Exploring a nanobody interface, swap by swap

The starting design is a 115-residue nanobody that sits against a hemolysin-type calcium-binding region from Cyanophyceae, using all three binding loops (CDR1, CDR2 and CDR3) and some of its framework. Every structure and effect on binding here is a computer model's judgment, not a measurement.

Target: MAEPTLAAIFGSSATQSATQLTINKNDLAAVGLTASATNTPESLLAAIVALAQINLGELTYDTNLDQSITITDGTDSLVTRNNTTYRQKTKTIDFFKADTSSTFDPDDY

Starting nanobody: QLQLVESGGGLVQAGGSMRLSCAASRNLDNIIVGWHRQAPGKQRELVAKIFKTLTDYADSVKGRFTISRDNTKNTVYLQMNSLKVEDTAVYYCAAQEYGGTRVYWGQGTQVTVSS

Predicted starting complex, target first:
């Protein structure tokens, strides 16, 4: 496989044009999102990351030099904010590019 | 721990079909399973993968190969149709827990496509 496809990262119904990326929220059901007109932006972002993680894991990274991003789970933690305990869920996203600049630029991936 | 055992390889004529099986030692819930292949002198490449109902295929096999799973048997299958000599390789089953970093590999099964 070469570059991960749009469908693999954003869902089988995903499309793009010069100015738009379209993601079908029904494809995010695979990672537990219930699509609705009132999904919060943070829930949508979480679902998008979780879906992308299916195809940006270690299963293919060793054999596909065109995969420039990996997503893996980190260690869960418990944190306290104002006397309320929250479970912190961590995902690590690594971005790999040729060593030509230290600036993070999405176009390099 | 997850152990994977491939079976179903062998000799087949070009244009023929073959079905590979990958039996897992435990339930495949929340497990990403892939079939890889390595031809002599070539790097190992991902051929197909499945997670729940989601599948993805290498361009070279799309339309000819189908990956599927039977959760009651903890088994993933690769149905290979319209086989070509270029499909000759050792085929490996590989698995990774969703979110994990460790990849588990089977022993491999030889597929030889003769003209």

Numbering runs sequentially along each chain, with no antibody scheme, and residues belong to the nanobody unless marked as the target's.

Most contacts fall on a helical stretch of the target. Ile32, His36, Lys49, Gln96 and Val103 gather around target Leu59, while Ile32, Phe51 and Tyr98 lie against target Ile54. Gly99 and Thr101 in CDR3 reach a strand, at target Asp73 and Thr72 respectively. Each mutant is built on the best design so far, the baseline, and compared with it.

1. What does G99N do? Gly99 makes a backbone-to-backbone hydrogen bond with target Asp73. Prediction: the mutant scores below the baseline. The model cannot place it reliably, so there are no new contacts to read. Glycine fits tight spaces and adopts backbone angles that other residues resist, and either property could matter here.

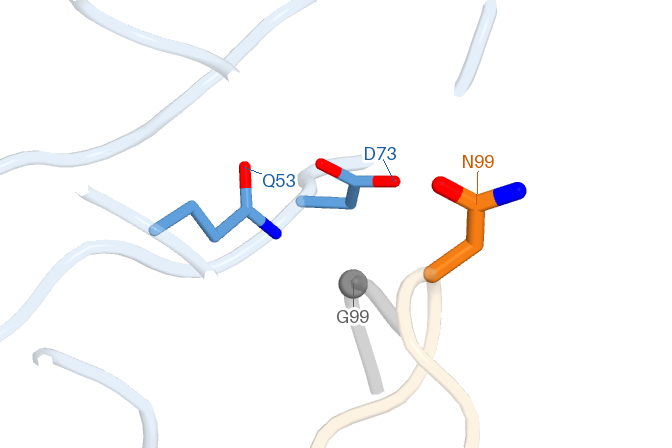
G99N near target Gln53 and Asp73, with the old side chain gray, the new one orange and target residues blue. Each close-up shows one of several predicted models, with close polar atoms joined by dashes; the text goes by what most predictions agree on, which may be fewer bonds.

2. How do A94W, A95M and G99L fare together? Both CDR3 alanines only graze target Leu59, while Gly99 bonds to target Asp73. Prediction: the trio is expected to impair binding. No dependable arrangement emerges. All three swaps add hydrophobic bulk and may crowd the loop, but their effects cannot be separated.

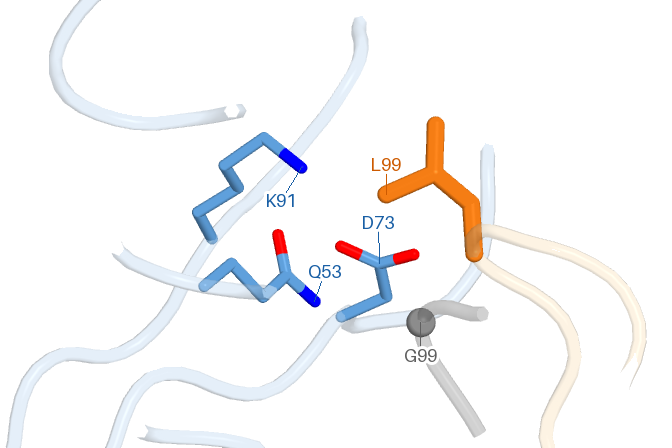
G99L with target Gln53, Asp73 and Lys91.

3. What about V33I, Y98R and G99A? Val33 in CDR1 brushes target Leu59, and Gly99 meets the strand. Tyr98 lies against target Gln53 and Ile54 and hydrogen-bonds to the backbone of target Ala50. Prediction: this combination scores below the baseline. Its position is uncertain. Putting a charge beside a hydrophobic residue could be costly, as could losing the glycine.

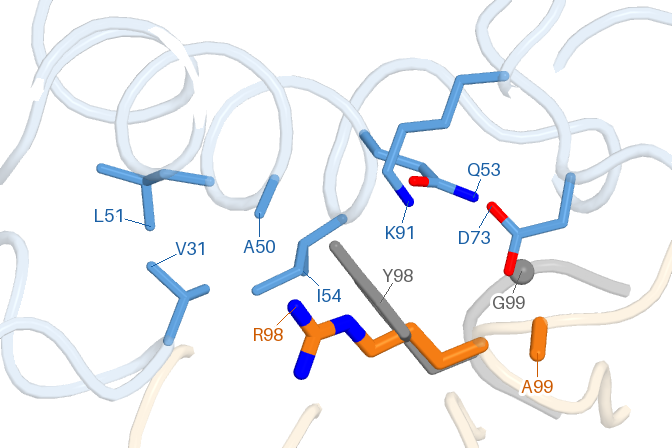
Y98R and G99A among target Ala50, Gln53, Ile54 and Asp73.

4. How does G99T compare? Threonine replaces the glycine bonded to target Asp73. Prediction: the swap is expected to impair binding. The complex is too uncertain to inspect. Threonine branches close to the backbone and may restrict the shape this loop needs.

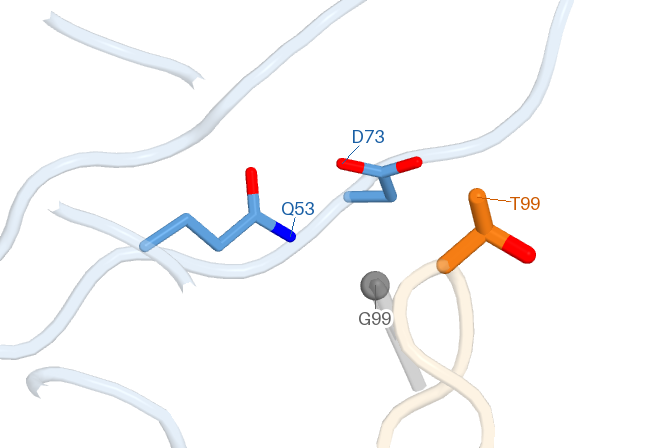
G99T beside target Gln53 and Asp73.

5. What happens with A58E? Ala58, at the end of CDR2, scarcely reaches target Met1. Prediction: the mutant scores about level with the baseline and is not kept. Glu58 now rests against target Met1, but contact with a chain end, which is often mobile, may be worth little.

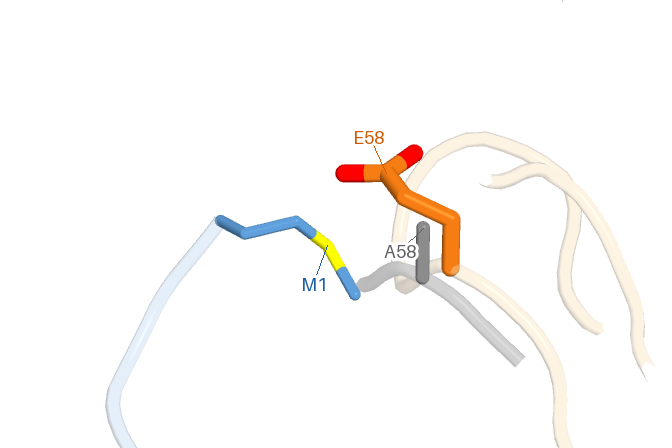
A58E next to target Met1.

6. What does G99L do alone? Only the glycine paired with target Asp73 changes. Prediction: it scores below the baseline. Again the placement is unreliable. Polar and hydrophobic replacements have both lost ground, which suggests that the difficulty is having a side chain here at all.

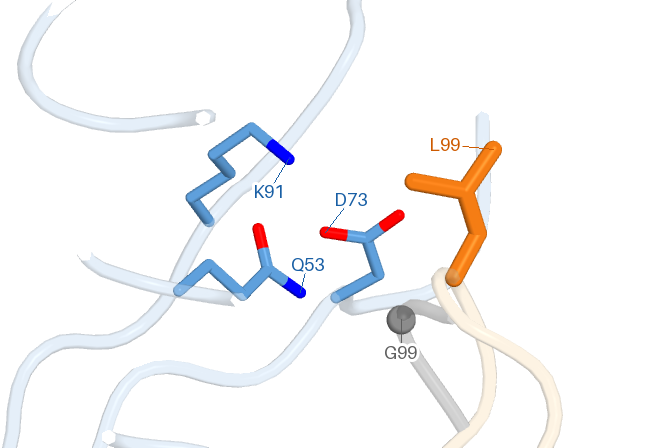
G99L near target Gln53, Asp73 and Lys91.

7. Where do I32V, Y98F and G99Y lead? Ile32 in CDR1 touches target Ile54 and Leu59, Tyr98 bonds to target Ala50, and Gly99 to target Asp73. Prediction: together they are expected to impair binding. The model settles on no clear fit. Valine offers less surface and phenylalanine lacks tyrosine's hydroxyl, though replacing the glycine might be explanation enough.

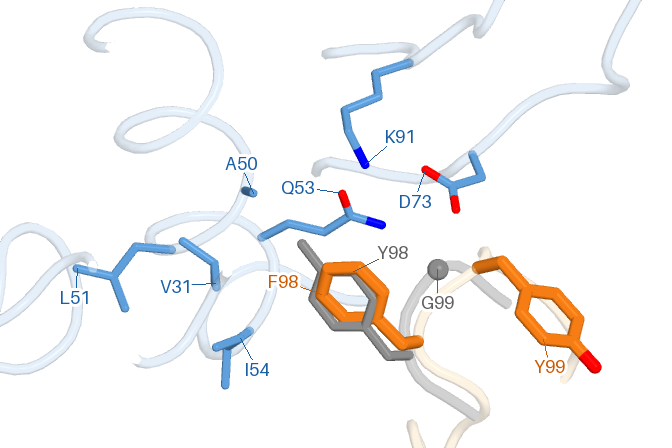
Y98F and G99Y with target Ala50, Gln53, Ile54 and Asp73.

8. What is the effect of Q96L? Gln96 in CDR3 hydrogen-bonds to the backbone of target Glu58 and Leu59. Prediction: computed binding is essentially unchanged, and Gln96 stays. Leu96 nestles against target Gly57, Glu58 and Leu59, while Thr101 takes over Val103's contact with target Glu58. The added packing may offset the lost hydrogen bonds.

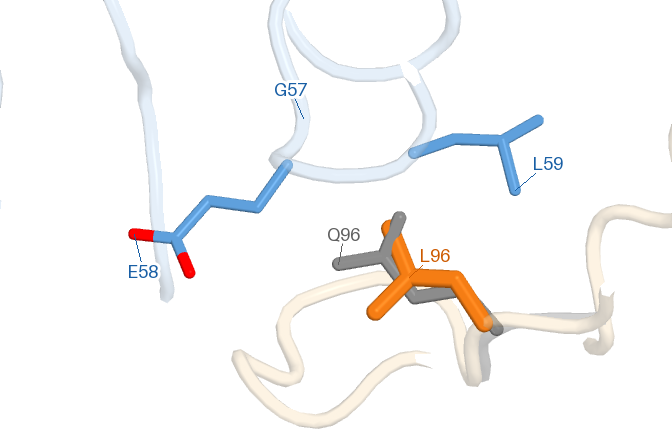
Q96L alongside target Gly57, Glu58 and Leu59.

9. And V103I? Val103 in CDR3 leans on target Glu58 and Leu59. Prediction: mutant and baseline score about the same, so the valine remains. Ile103 touches the same partners, and its extra carbon seems to fit without adding anything useful.

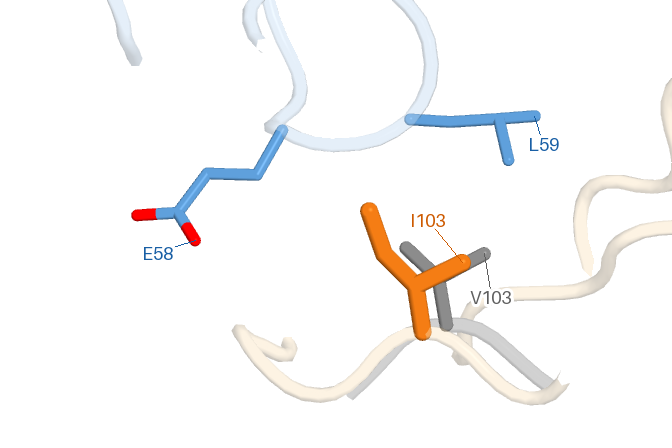
V103I against target Glu58 and Leu59.

10. What comes of T53D, Q96S and Y98F? Thr53 in CDR2 has no consistent partner, whereas Gln96 and Tyr98 both hydrogen-bond to the target's backbone. Prediction: the set scores below the baseline. Its contacts cannot be read with confidence. Shortening Gln96 and removing Tyr98's hydroxyl could sacrifice those bonds, and the new negative charge may also play a part.

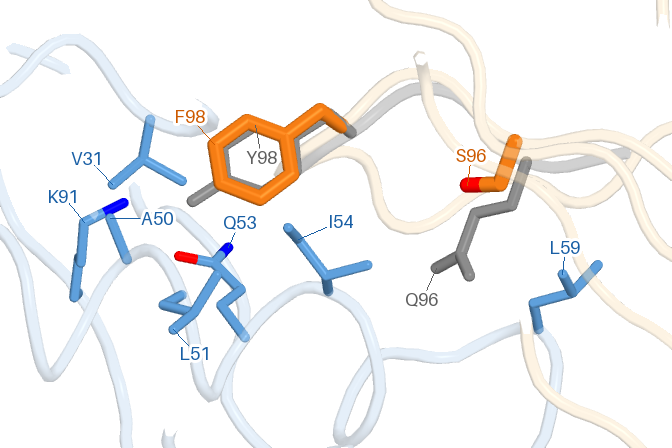
Y98F and Q96S near target Ala50, Gln53, Ile54 and Leu59.

11. How about N30K, K52G and Q96L? Asn30 in CDR1 makes no lasting contact, Lys52 in CDR2 skims target Ala30, and Gln96 bonds to target Glu58 and Leu59. Prediction: these swaps are expected to impair binding. No trustworthy pose results. Since Q96L was neutral alone, suspicion falls on the other swaps or the combination; a glycine might loosen CDR2.

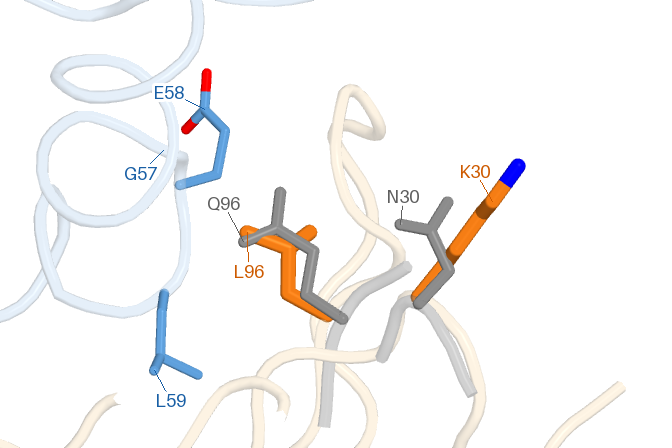
Q96L and N30K, shown with target Gly57, Glu58 and Leu59.

12. What does K49Y change? Lys49 in CDR2 hydrogen-bonds to target Asn55 and lies along target Asn55 and Leu59. Prediction: the mutant scores above the baseline and replaces it. Tyr49 still bonds to target Asn55 and also contacts target Ile54 and Thr60. Ala94 now meets target Leu59, although Gln96 lets go of target Glu58. A rigid ring with a polar tip may cover this partly hydrophobic surface better than a flexible, charged chain.

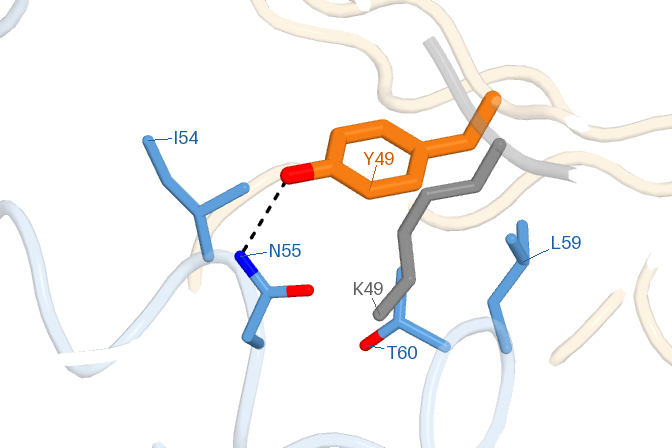
K49Y amid target Ile54, Asn55, Leu59 and Thr60.

13. With Tyr49 carried forward, how does V103W fare? Val103 still contacts target Glu58 and Leu59. Prediction: it scores far below the baseline. The model finds no convincing placement. Isoleucine was tolerated earlier, so this site probably has room for an extra carbon but not for tryptophan's double ring.

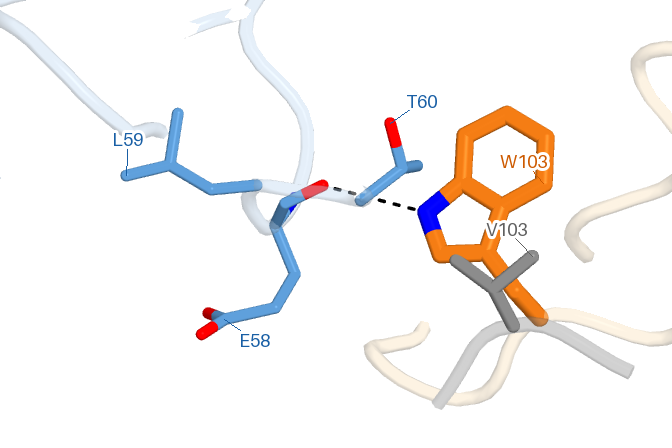
V103W with target Glu58, Leu59 and Thr60.

14. What follows from I32M, L54Y and G100S? Ile32 touches target Ile54 and Leu59, Leu54 in CDR2 rests on target Ala30, and Gly100 in CDR3 just reaches target Thr72. Prediction: the combination is expected to impair binding severely. Its geometry is unresolved. Serine might disturb the loop beside Gly99, but this mutant cannot single out a cause.

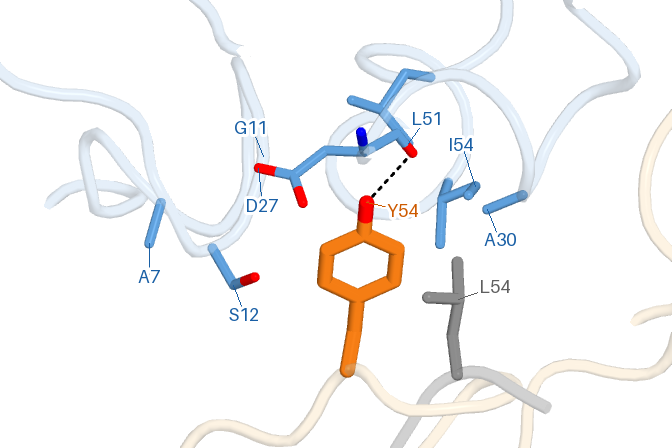
L54Y, shown with target Ala7, Ala30, Leu51 and Ile54.

15. What happens with Y98E? In this baseline, Tyr98 lies across target Ala50, Gln53 and Ile54 and bonds to that alanine's backbone. Prediction: the mutant falls far below the baseline. There is no reliable structure to examine. Glutamate probably gives up the ring's broad contact while bringing a charge to a poorly suited patch.

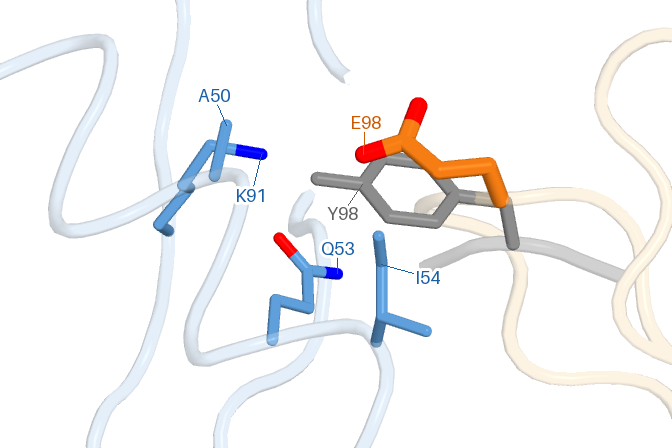
Y98E near target Ala50, Gln53, Ile54 and Lys91.

16. How do A95I, G99H and T101L behave? Ala95 lightly touches target Leu59, while Gly99 and Thr101 meet target Asp73 and Thr72. Prediction: a large loss of binding is expected. The nanobody's position is left in doubt. Extra bulk may disrupt contact with the strand, in line with the other Gly99 mutants, though any of these swaps could contribute.

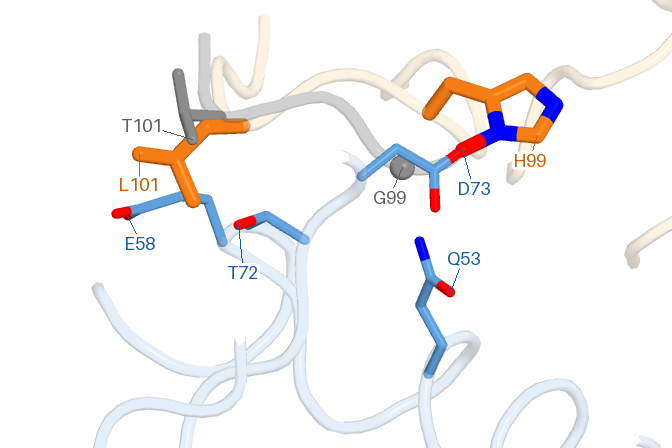
G99H and T101L with target Gln53, Glu58, Thr72 and Asp73.

17. What about I32M, F51S and L54Y? Ile32 contacts target Ile54 and Leu59; in CDR2, Phe51 sits on target Ile54 and Leu54 on target Ala30. Prediction: this mutant scores far above the baseline, and all three swaps carry forward. Met32 stretches across target Asn55, Leu59 and Thr60. Ser51 hydrogen-bonds to target Asn55, as Thr53 now does. Tyr54 bonds to target Thr5 and covers target Ala7 and Ala8, while Lys52 gains a bond to the backbone of target Ala30 and contact with target Ile54. In exchange, His36 and Tyr49 lose their hydrogen bonds to the target, and Tyr49 leaves target Ile54. Mutant 14 shared I32M and L54Y, so the difference lies in adding F51S, keeping Gly100, or both. Perhaps the small serine lets CDR2 settle where the tyrosine becomes useful.

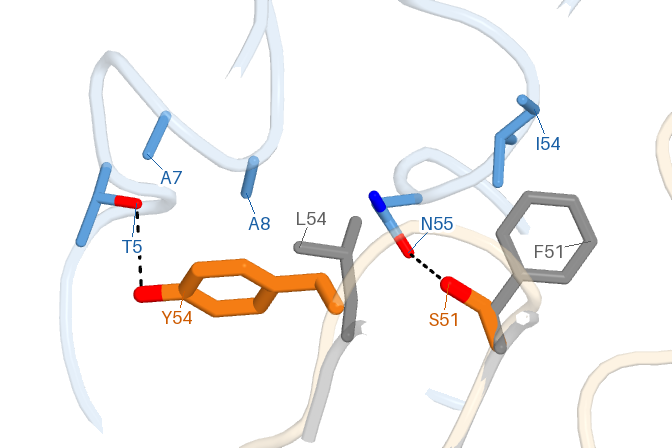
L54Y and F51S with target Thr5, Ala7, Ala8, Ile54 and Asn55, the old binder overlaid on the new pose.

18. What do S51F, Y54L and Q96L do to this baseline? Ser51 bonds to target Asn55, Tyr54 to target Thr5, and Gln96 to the backbone of target Glu58 and Leu59. Prediction: they are expected to impair binding sharply. The nanobody shifts, with Phe51 back on target Ile54, Leu54 on target Ala30 and Leu96 on target Leu59. His36 regains its hydrogen bond, but Thr53 and Gly99 lose theirs. Met32 is still present and Q96L was neutral earlier, which points to Ser51 and Tyr54 as an important pair without isolating either.

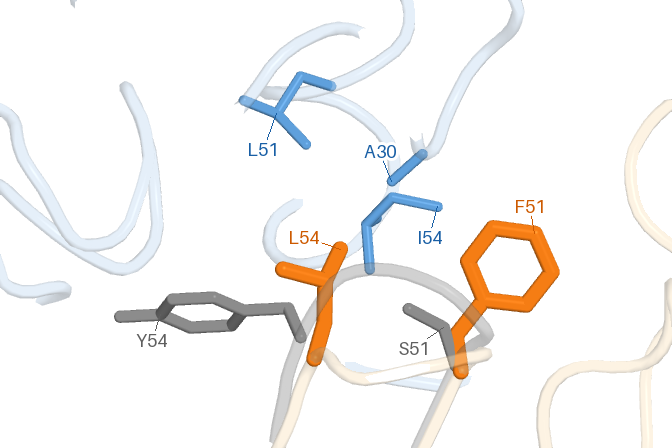
Y54L and S51F with target Ala30, Leu51 and Ile54, the old binder overlaid on the new pose.

19. How does T53Y fare? Thr53 hydrogen-bonds to target Asn55. Prediction: the mutant scores below the baseline and is dropped. Tyr53 keeps that bond, adds another to the backbone of target Ala8, and presses against target Ala8, Leu51 and Ile54. Lys52 trades packing against target Ile54 for target Ala30, and Tyr54 reaches target Asn55. These richer contacts do not explain the decline.

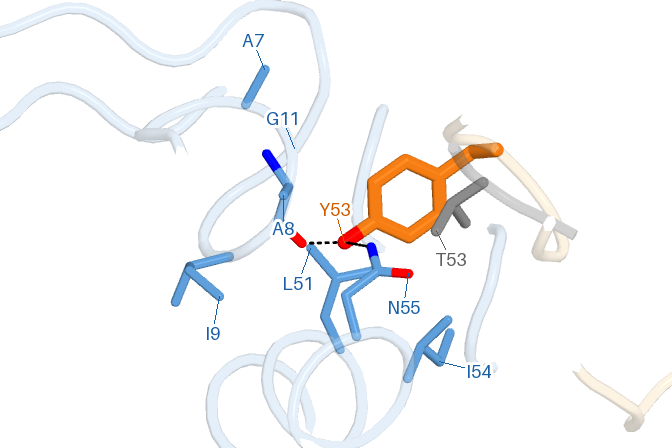
T53Y among target Ala8, Leu51, Ile54 and Asn55.

The best design overall is mutant 17, carrying I32M, K49Y, F51S and L54Y. It scores far above the starting nanobody, and its interface is predicted with moderate confidence.

Final nanobody: QLQLVESGGGLVQAGGSMRLSCAASRNLDNIMVGWHRQAPGKQRELVAYISKTYTDYADSVKGRFTISRDNTKNTVYLQMNSLKVEDTAVYYCAAQEYGGTRVYWGQGTQVTVSS

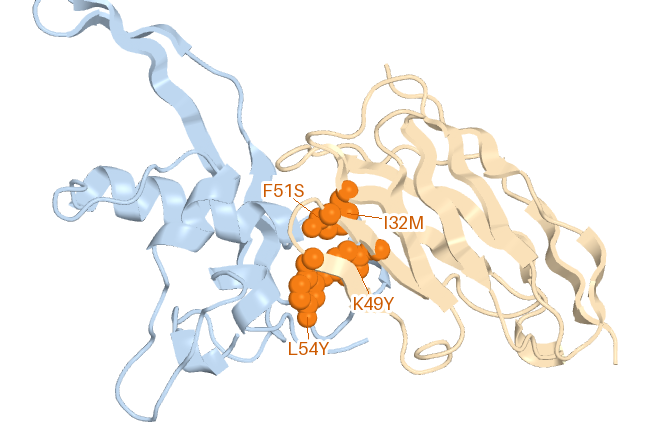
The final complex, with the target pale blue, the nanobody pale orange and side chains that differ from the start as orange spheres.

So what does this target want? The predictions favor a snug surround for target Leu59 and Thr60, supplied by Met32, His36, Leu46, Tyr49, Ala94, Gln96 and Val103. Tyrosine at 49 is the only swap predicted to improve binding by itself. On the starting design, position 96 also accepts leucine and position 103 isoleucine.

In CDR2, they favor small hydroxyl-bearing residues at 51 and 53 facing target Asn55, with Lys52 reaching target Ala30 and Tyr54 covering target Thr5, Ala7 and Ala8. Met32, Ser51 and Tyr54 arrived together and are best treated as a set. In CDR3, they favor Tyr98 against target Ile54, and Gly99 and Thr101 along the target's strand.

The predictions argue against replacing Gly99, putting a charge at 98, or placing a large ring at 53 or 103. Extra contacts alone are no guarantee of better predicted binding.